# Nanobody substitutions against prefoldin subunit beta

The target is prefoldin subunit beta from Methanothrix thermoacetophila.

Target sequence: MSGELPPQVQNQLAQLQQLQQQAQALVAQKSQIELLKKEAEAAIKELDKSPDDVVVYKNVGELMLRSDKATLMTELKERVDLLDLRLKTVAKQEERIQSRFNQLQDQLRQSLGQMPPRGG

Starting nanobody, numbered sequentially along the chain: EVQLVESGGGLVQPGGSLTLSCAASGSTFIPNVMAWYRQAPGKKRELVAGIDIGGDPYYMDSVKGRFTISRDNAKNSVYLQMNSLRAEDTAVYYCAAVNDVGGGFFQYWGQGTLVTVSS

Predicted complex (target, then binder):
Amino acid sequence: MSGELPPQVQNQLAQLQQLQQQAQALVAQKSQIELLKKEAEAAIKELDKSPDDVVVYKNVGELMLRSDKATLMTELKERVDLLDLRLKTVAKQEERIQSRFNQLQDQLRQSLGQMPPRGG
Amino acid sequence: EVQLVESGGGLVQPGGSLTLSCAASGSTFIPNVMAWYRQAPGKKRELVAGIDIGGDPYYMDSVKGRFTISRDNAKNSVYLQMNSLRAEDTAVYYCAAVNDVGGGFFQYWGQGTLVTVSS
Repeated sequence: MSGELPPQVQNQLAQLQQLQQQAQALVAQKSQIELLKKEAEAAIKELDKSPDDVVVYKNVGELMLRSDKATLMTELKERVDLLDLRLKTVAKQEERIQSRFNQLQDQLRQSLGQMPPRGG
Repeated sequence: EVQLVESGGGLVQPGGSLTLSCAASGSTFIPNVMAWYRQAPGKKRELVAGIDIGGDPYYMDSVKGRFTISRDNAKNSVYLQMNSLRAEDTAVYYCAAVNDVGGGFFQYWGQGTLVTVSS
């Protein structure tokens, strides 16, 4: 039913849809990063309770490699730091997508001629 | 194999400036995030600034307005312009990079470059 809309309006609607899809992808990325952070924090808590000579393994891709408590604790803390940084950058990307969405939505309202025509 | 190599550290007087550089050699991907961390003697390593693939920066509060992070994706490089340096900025500065494509989360760290701010 978009055949009755001006081409500019159709393009603006398509751009809004594209921004919505980008926002959905970003939410999915955020959720994955949050899960990885929770897993790393849980591992840090359990590792902190363990004896210093505990036998530990870490995942590297699909491999499980033997490590030690001190090395793994350092690596997990570094991982949490970077996951936090990635979450901060995702938050800024969310803000910018929302701002652009609002701008385009306002442009669409103007294009739909919300001002009444004058007998001219 | 990806290797991060920092440069630009040195001795500078308070109020001075330095530019740190870091290149990700051997990389076949553009990192999702590149960042600078620092560690002063006896302190925990802390995030100084980060920048995503699109050039959106993040700064810790104590460096806002003094430090500027930038990146060149064609060279897989990140830069930190440090102005109005203070004694508390003395630390080893580490470059970090993140790739989180393909369902993983891969992190890379450089060996560090020393920045000393002293009279």

All structures and outcomes here come from comparing computed predictions, and none is measured.

## The charged contacts of CDR3 and CDR2

Is Asp100Ile, in CDR3, expected to increase the binder's affinity for the target?

Result: No, a decrease is expected, so the starting design remains the template, the best design so far. Asp100 forms a salt bridge with target Arg86. Isoleucine cannot pair with that charge, a plausible cause, though the mutant cannot be placed reliably on the target.

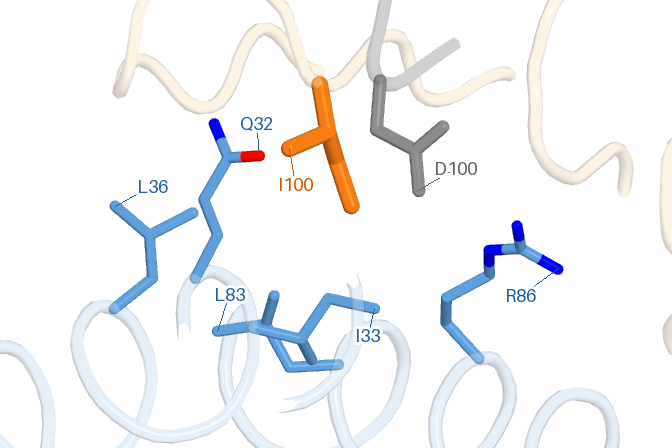
Asp100Ile, with the old side chain in gray, the new one in orange and target residues, including Ile33 and Arg86, in blue. Dashes in these pictures mark polar contacts in a single prediction; some don't hold up in repeat predictions, and the text doesn't count them.

Does the CDR2 mutant Tyr58Glu enhance predicted binding?

Result: Yes, slightly, and it becomes the template. Tyr58 rests against target Lys88. Glutamate keeps that contact, reaches target Leu85 and forms a salt bridge with target Lys92. An acid appears to suit these two lysines, which sit one helical turn apart.

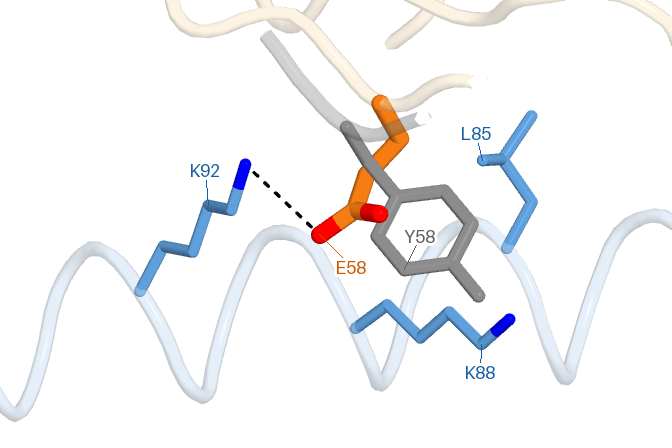
Tyr58Glu beside target Leu85, Lys88 and Lys92.

## Position 107 and the target's Arg79 and Leu82

Is Glu58Trp/Gln107Arg predicted to bind worse than the template?

Result: Yes, far worse, and no dependable binding arrangement emerges. Tryptophan removes the charge that pairs with target Lys92. In CDR3, Gln107 lies against target Arg79 and Leu82, so an arginine there could bring two positive charges together. Either substitution may be responsible.

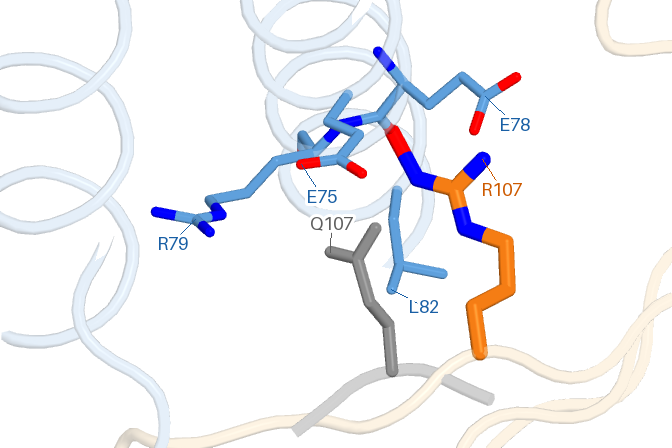
Gln107Arg near target Glu78, Arg79 and Leu82.

Suppose the budget covers only mutants predicted to improve binding. Does Gln107Trp qualify?

Result: It does not, as predicted binding falls sharply. The mutant's position on the target is too uncertain to give new contacts. The large indole ring may not fit comfortably where glutamine meets target Arg79 and Leu82.

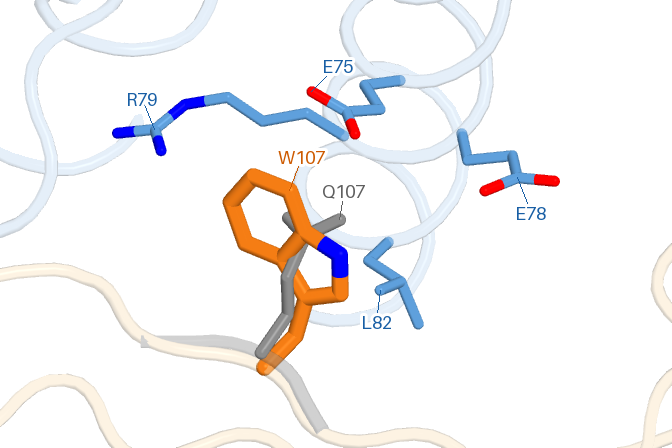
Gln107Trp with target Glu75, Glu78, Arg79 and Leu82.

Compare Asn32Gln/Gln107Trp with the template: which is predicted to bind more tightly?

Result: The template. In CDR1, Gln32 touches target Arg86 as asparagine does, and Trp107 keeps the contacts with target Arg79 and Leu82. Despite some gains elsewhere, binder Val98 loses target Leu82, and binder Phe105 loses its packing and backbone hydrogen bond with target Arg79. This suggests that tryptophan crowds its CDR3 neighbours.

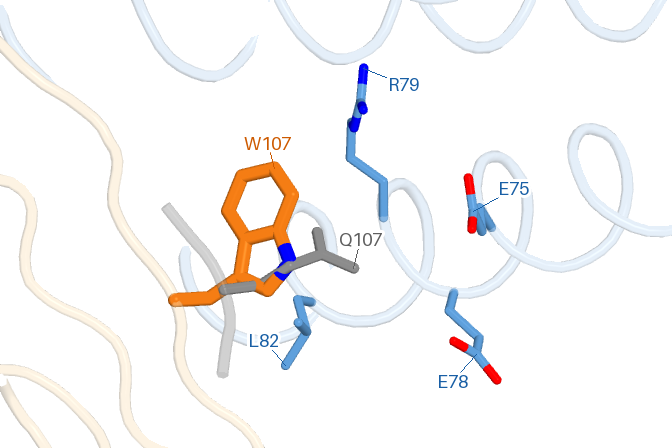
Gln107Trp in the double mutant, near target Arg79 and Leu82.

## CDR2 at the target's Lys92, and the CDR3 face

How would predicted binding shift if the binder took on Asp56Glu/Pro57Trp in CDR2?

Result: It would probably not shift, and the template stays. Glu56 preserves the salt bridge with target Arg96 and adds packing against target Lys92. Trp57 only grazes that lysine, losing the backbone hydrogen bond that Pro57 makes to it. The gains and losses may cancel.

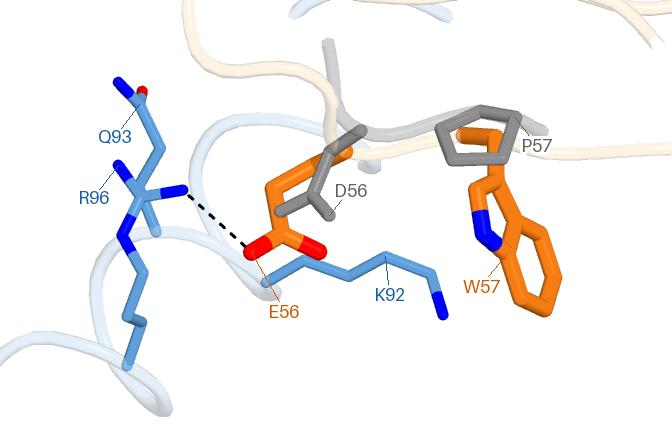
Asp56Glu/Pro57Trp near target Lys92, Gln93 and Arg96.

Is Pro57Thr/Gln107Ile expected to increase affinity?

Result: Yes, a slight increase is expected, and both substitutions enter the template. Thr57 keeps the backbone hydrogen bond to target Lys92, while Ile107 takes over glutamine's contacts with target Arg79 and Leu82. A compact hydrophobic side chain may better match the leucine and the arginine's hydrocarbon stem, though this mutant alone cannot assign the credit.

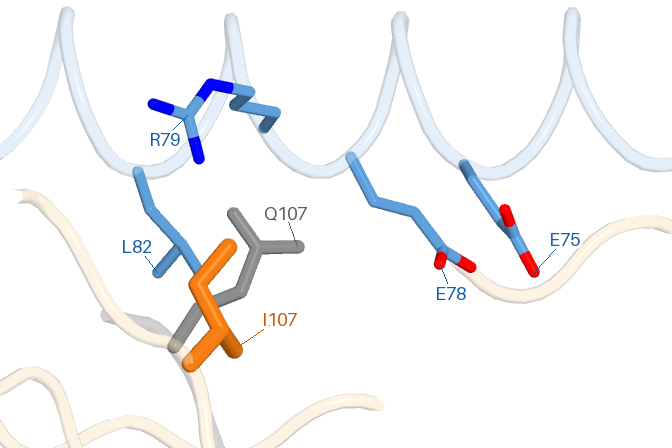
Gln107Ile beside target Glu78, Arg79 and Leu82.

Does the reversion Thr57Pro enhance predicted binding?

Result: No, it is essentially unaltered, and Thr57 stays in the template. Both residues hydrogen-bond to target Lys92 through the backbone, which may be why the exchange matters little. That makes Ile107 the likelier source of the preceding small gain.

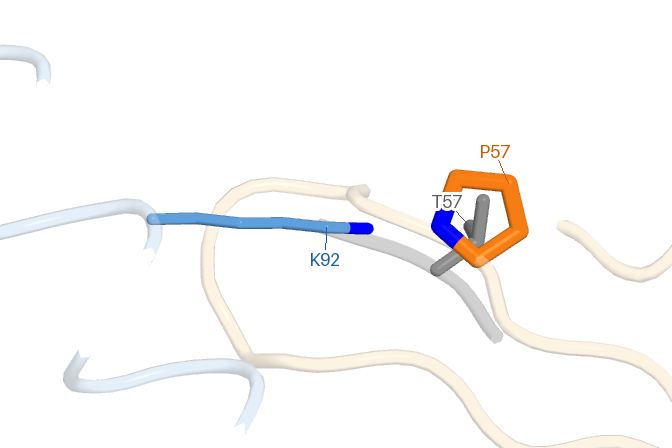
Thr57Pro beside target Lys92.

Is the CDR3 mutant Gly103Pro/Ile107His predicted to bind worse than the template?

Result: Yes, far worse. Pro103 loses glycine's backbone hydrogen bond to target Gln32 and only brushes target Leu36. His107 keeps target Leu82 but loses Arg79. Binder Phe105 also gives up its packing on target Leu36 and Leu82 and its hydrogen bond to Arg79. Proline's restricted backbone may distort the loop, but histidine could contribute too.

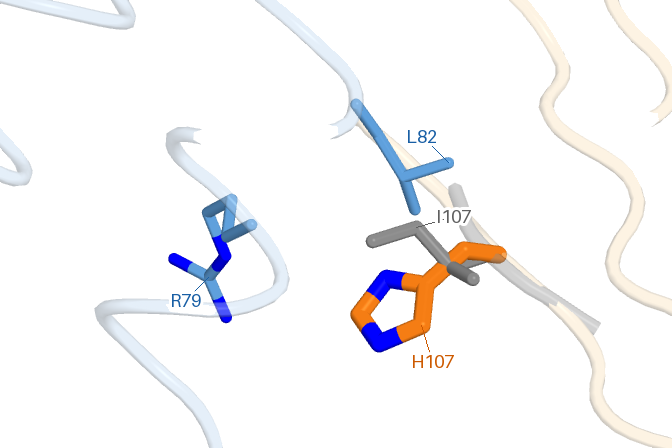
Ile107His with target Arg79 and Leu82.

With funds only for predicted improvements, does Ala35Val/Ile107Trp qualify?

Result: It does not. Predicted binding drops steeply, and the modelled complex is unreliable. Ala35, in CDR1, sits just within reach of target Leu82, which Ile107 also contacts. Enlarging both could overfill that space. Tryptophan at 107 again accompanies a loss, while valine's own effect is unknown.

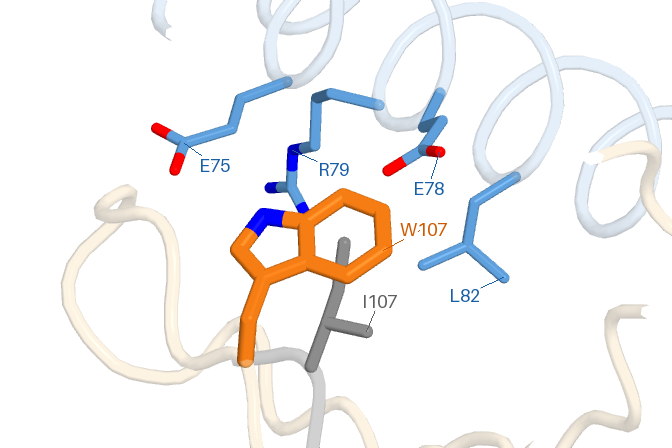
Ile107Trp near target Glu78, Arg79 and Leu82.

## CDR1 and the edges of the interface

Which is predicted to bind more tightly, the CDR1 mutant Asn32Asp/Val33Leu or the template?

Result: The mutant, which becomes the template. Position 32 stays at the fringe of target Arg86, and Leu33 contacts target Leu85 and Arg86 as valine does. Binder Phe105 regains contact with that arginine. Leucine may fill the space better, and aspartate may attract the nearby positive charge, but their shares are not separated here.

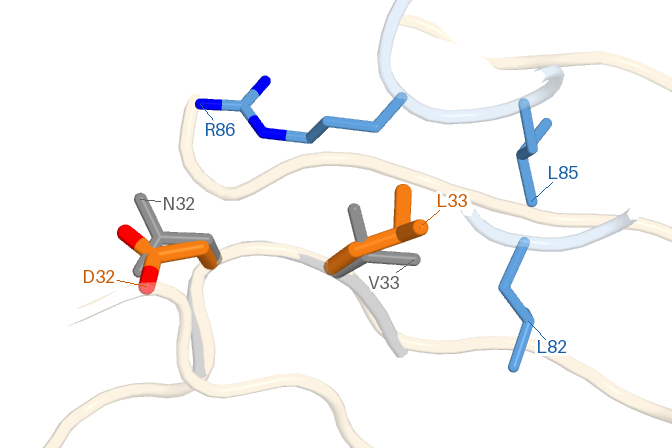
Asn32Asp/Val33Leu near target Leu82, Leu85 and Arg86.

How would predicted binding shift with Pro31Phe/Ile53Thr/Val101Ala/Phe106Asp?

Result: It would probably strengthen, and all four substitutions are carried forward. They span the three CDRs, yet none of these positions touches the target consistently before or after. Binder Gly104 gains a backbone hydrogen bond to target Arg79, perhaps through a change in loop shape. Direct contacts at the substituted positions do not explain the gain.

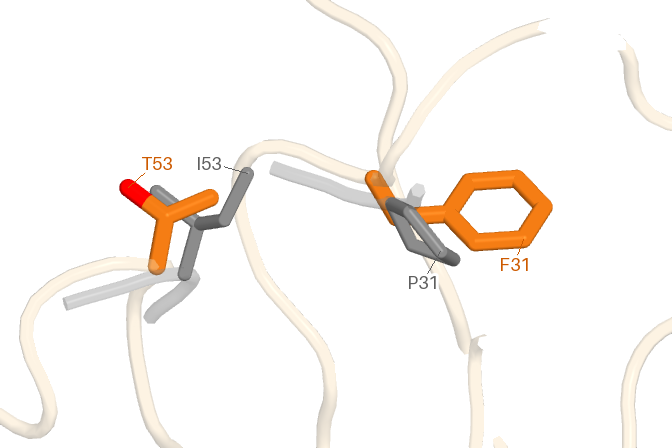
Pro31Phe and Ile53Thr, with no target residue near enough to be drawn.

Is Ile30Thr/Leu33Val/Gly104Leu/Asp106Lys expected to increase affinity?

Result: No, a decrease is expected. Val33 still meets target Leu85 and Arg86, Leu104 keeps the backbone hydrogen bond to target Arg79, and positions 30 and 106 make no lasting contact. Elsewhere, binder Glu58 loses target Leu85, and binder Asp100 loses its hydrogen bond to target Gln29. The smaller residue at 33 or the charge reversal in a loop facing arginines may hurt, but no single cause is isolated.

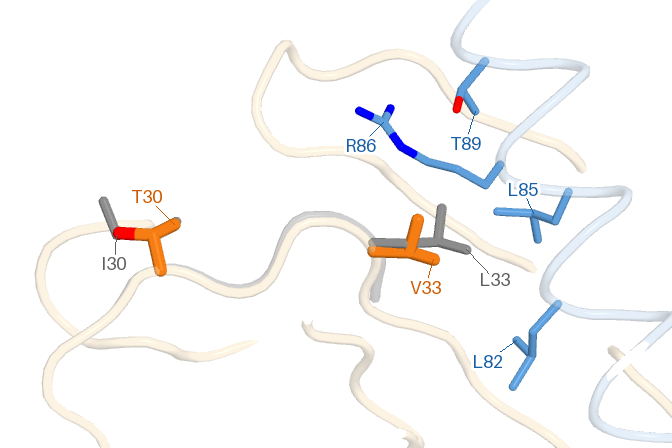
Ile30Thr and Leu33Val with target Leu82, Leu85, Arg86 and Thr89.

## The hydrophobic patch around binder position 105

Does Leu33Trp/Gly50Tyr/Phe105Met/Ile107Tyr enhance predicted binding?

Result: No, it reduces it, and the binder shifts on the target. In the template, Phe105 nestles among target Leu36, Arg79, Leu82, Leu83 and Arg86, whereas Met105 merely skims Arg86. Tyr107 loses target Arg79 and scarcely reaches Leu82. Trp33 moves from target Leu85 and Arg86 to Leu82.

In CDR2, Tyr50 covers target Leu82, Leu85, Arg86 and Thr89, where glycine only approaches Leu85. The added bulk may lever CDR3 away, although losing the phenylalanine ring could also loosen it.

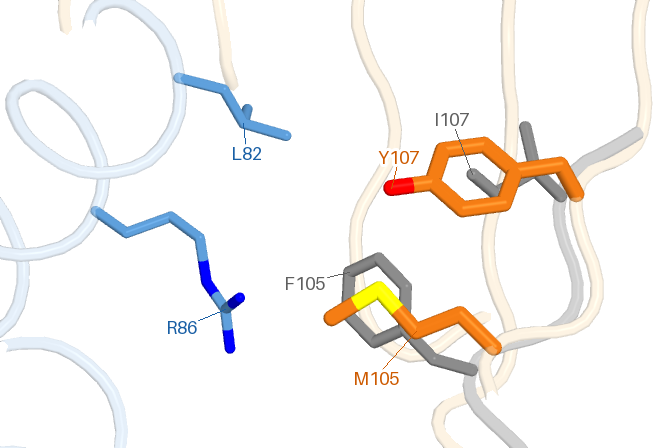
Phe105Met and Ile107Tyr near target Leu82 and Arg86, with the old binder laid onto the new pose.

Is Phe105Trp predicted to bind worse than the template?

Result: No, they are comparable, and Phe105 stays. Tryptophan reaches the same target residues and keeps the backbone hydrogen bond to target Arg79. Binder Asp100 loses its bonds to target Gln29 and Arg86, while binder Asp52 gains a salt bridge with that arginine. The site appears to accept either aromatic side chain.

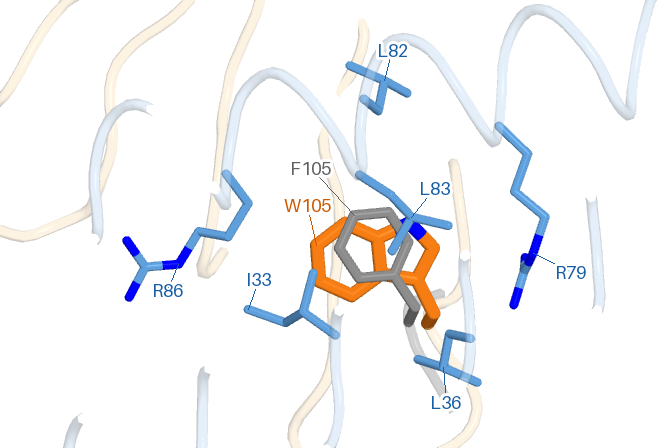
Phe105Trp among target Ile33, Leu36, Arg79, Leu82, Leu83 and Arg86.

## The whole interface

The best design carries Pro31Phe/Asn32Asp/Val33Leu/Ile53Thr/Pro57Thr/Tyr58Glu/Val101Ala/Phe106Asp/Gln107Ile. It is predicted to bind far better than the starting nanobody, with moderate confidence in the modelled interface.

Final sequence: EVQLVESGGGLVQPGGSLTLSCAASGSTFIFDLMAWYRQAPGKKRELVAGIDTGGDTEYMDSVKGRFTISRDNAKNSVYLQMNSLRAEDTAVYYCAAVNDAGGGFDIYWGQGTLVTVSS

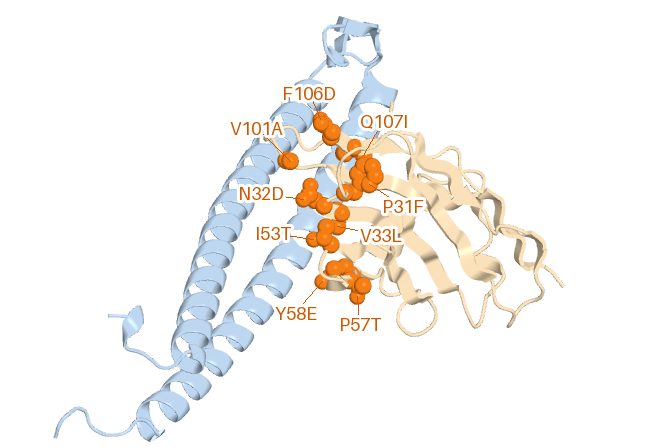
The final complex, with the target in pale blue, the binder in pale orange and side chains that differ from the start as orange spheres.

Against this helical target, the predictions favor a hydrophobic centre bordered by acids. At the centre, they favor an aromatic residue at binder position 105, against target Leu36, Leu82 and Leu83. Medium-sized aliphatic residues appear to suit the sites beside it: Ile107 against target Arg79 and Leu82, and Leu33, introduced together with Asp32, against target Leu85 and Arg86.

Around this centre, binder Asp100, Glu58 and Asp56 pair with target Arg86, Lys92 and Arg96, respectively, and glutamate also seems acceptable at 56. Backbone hydrogen bonds from binder positions 57, 103, 104 and 105 add support, and loop residues outside the contact surface can matter too.

The predictions argue against replacing the binder's Asp100 with a hydrophobic residue and against tryptophan at 107. Arginine, histidine or tyrosine at 107, proline at 103, and large rings at 33 and 50 also warrant caution, although each appears only in combination with other substitutions.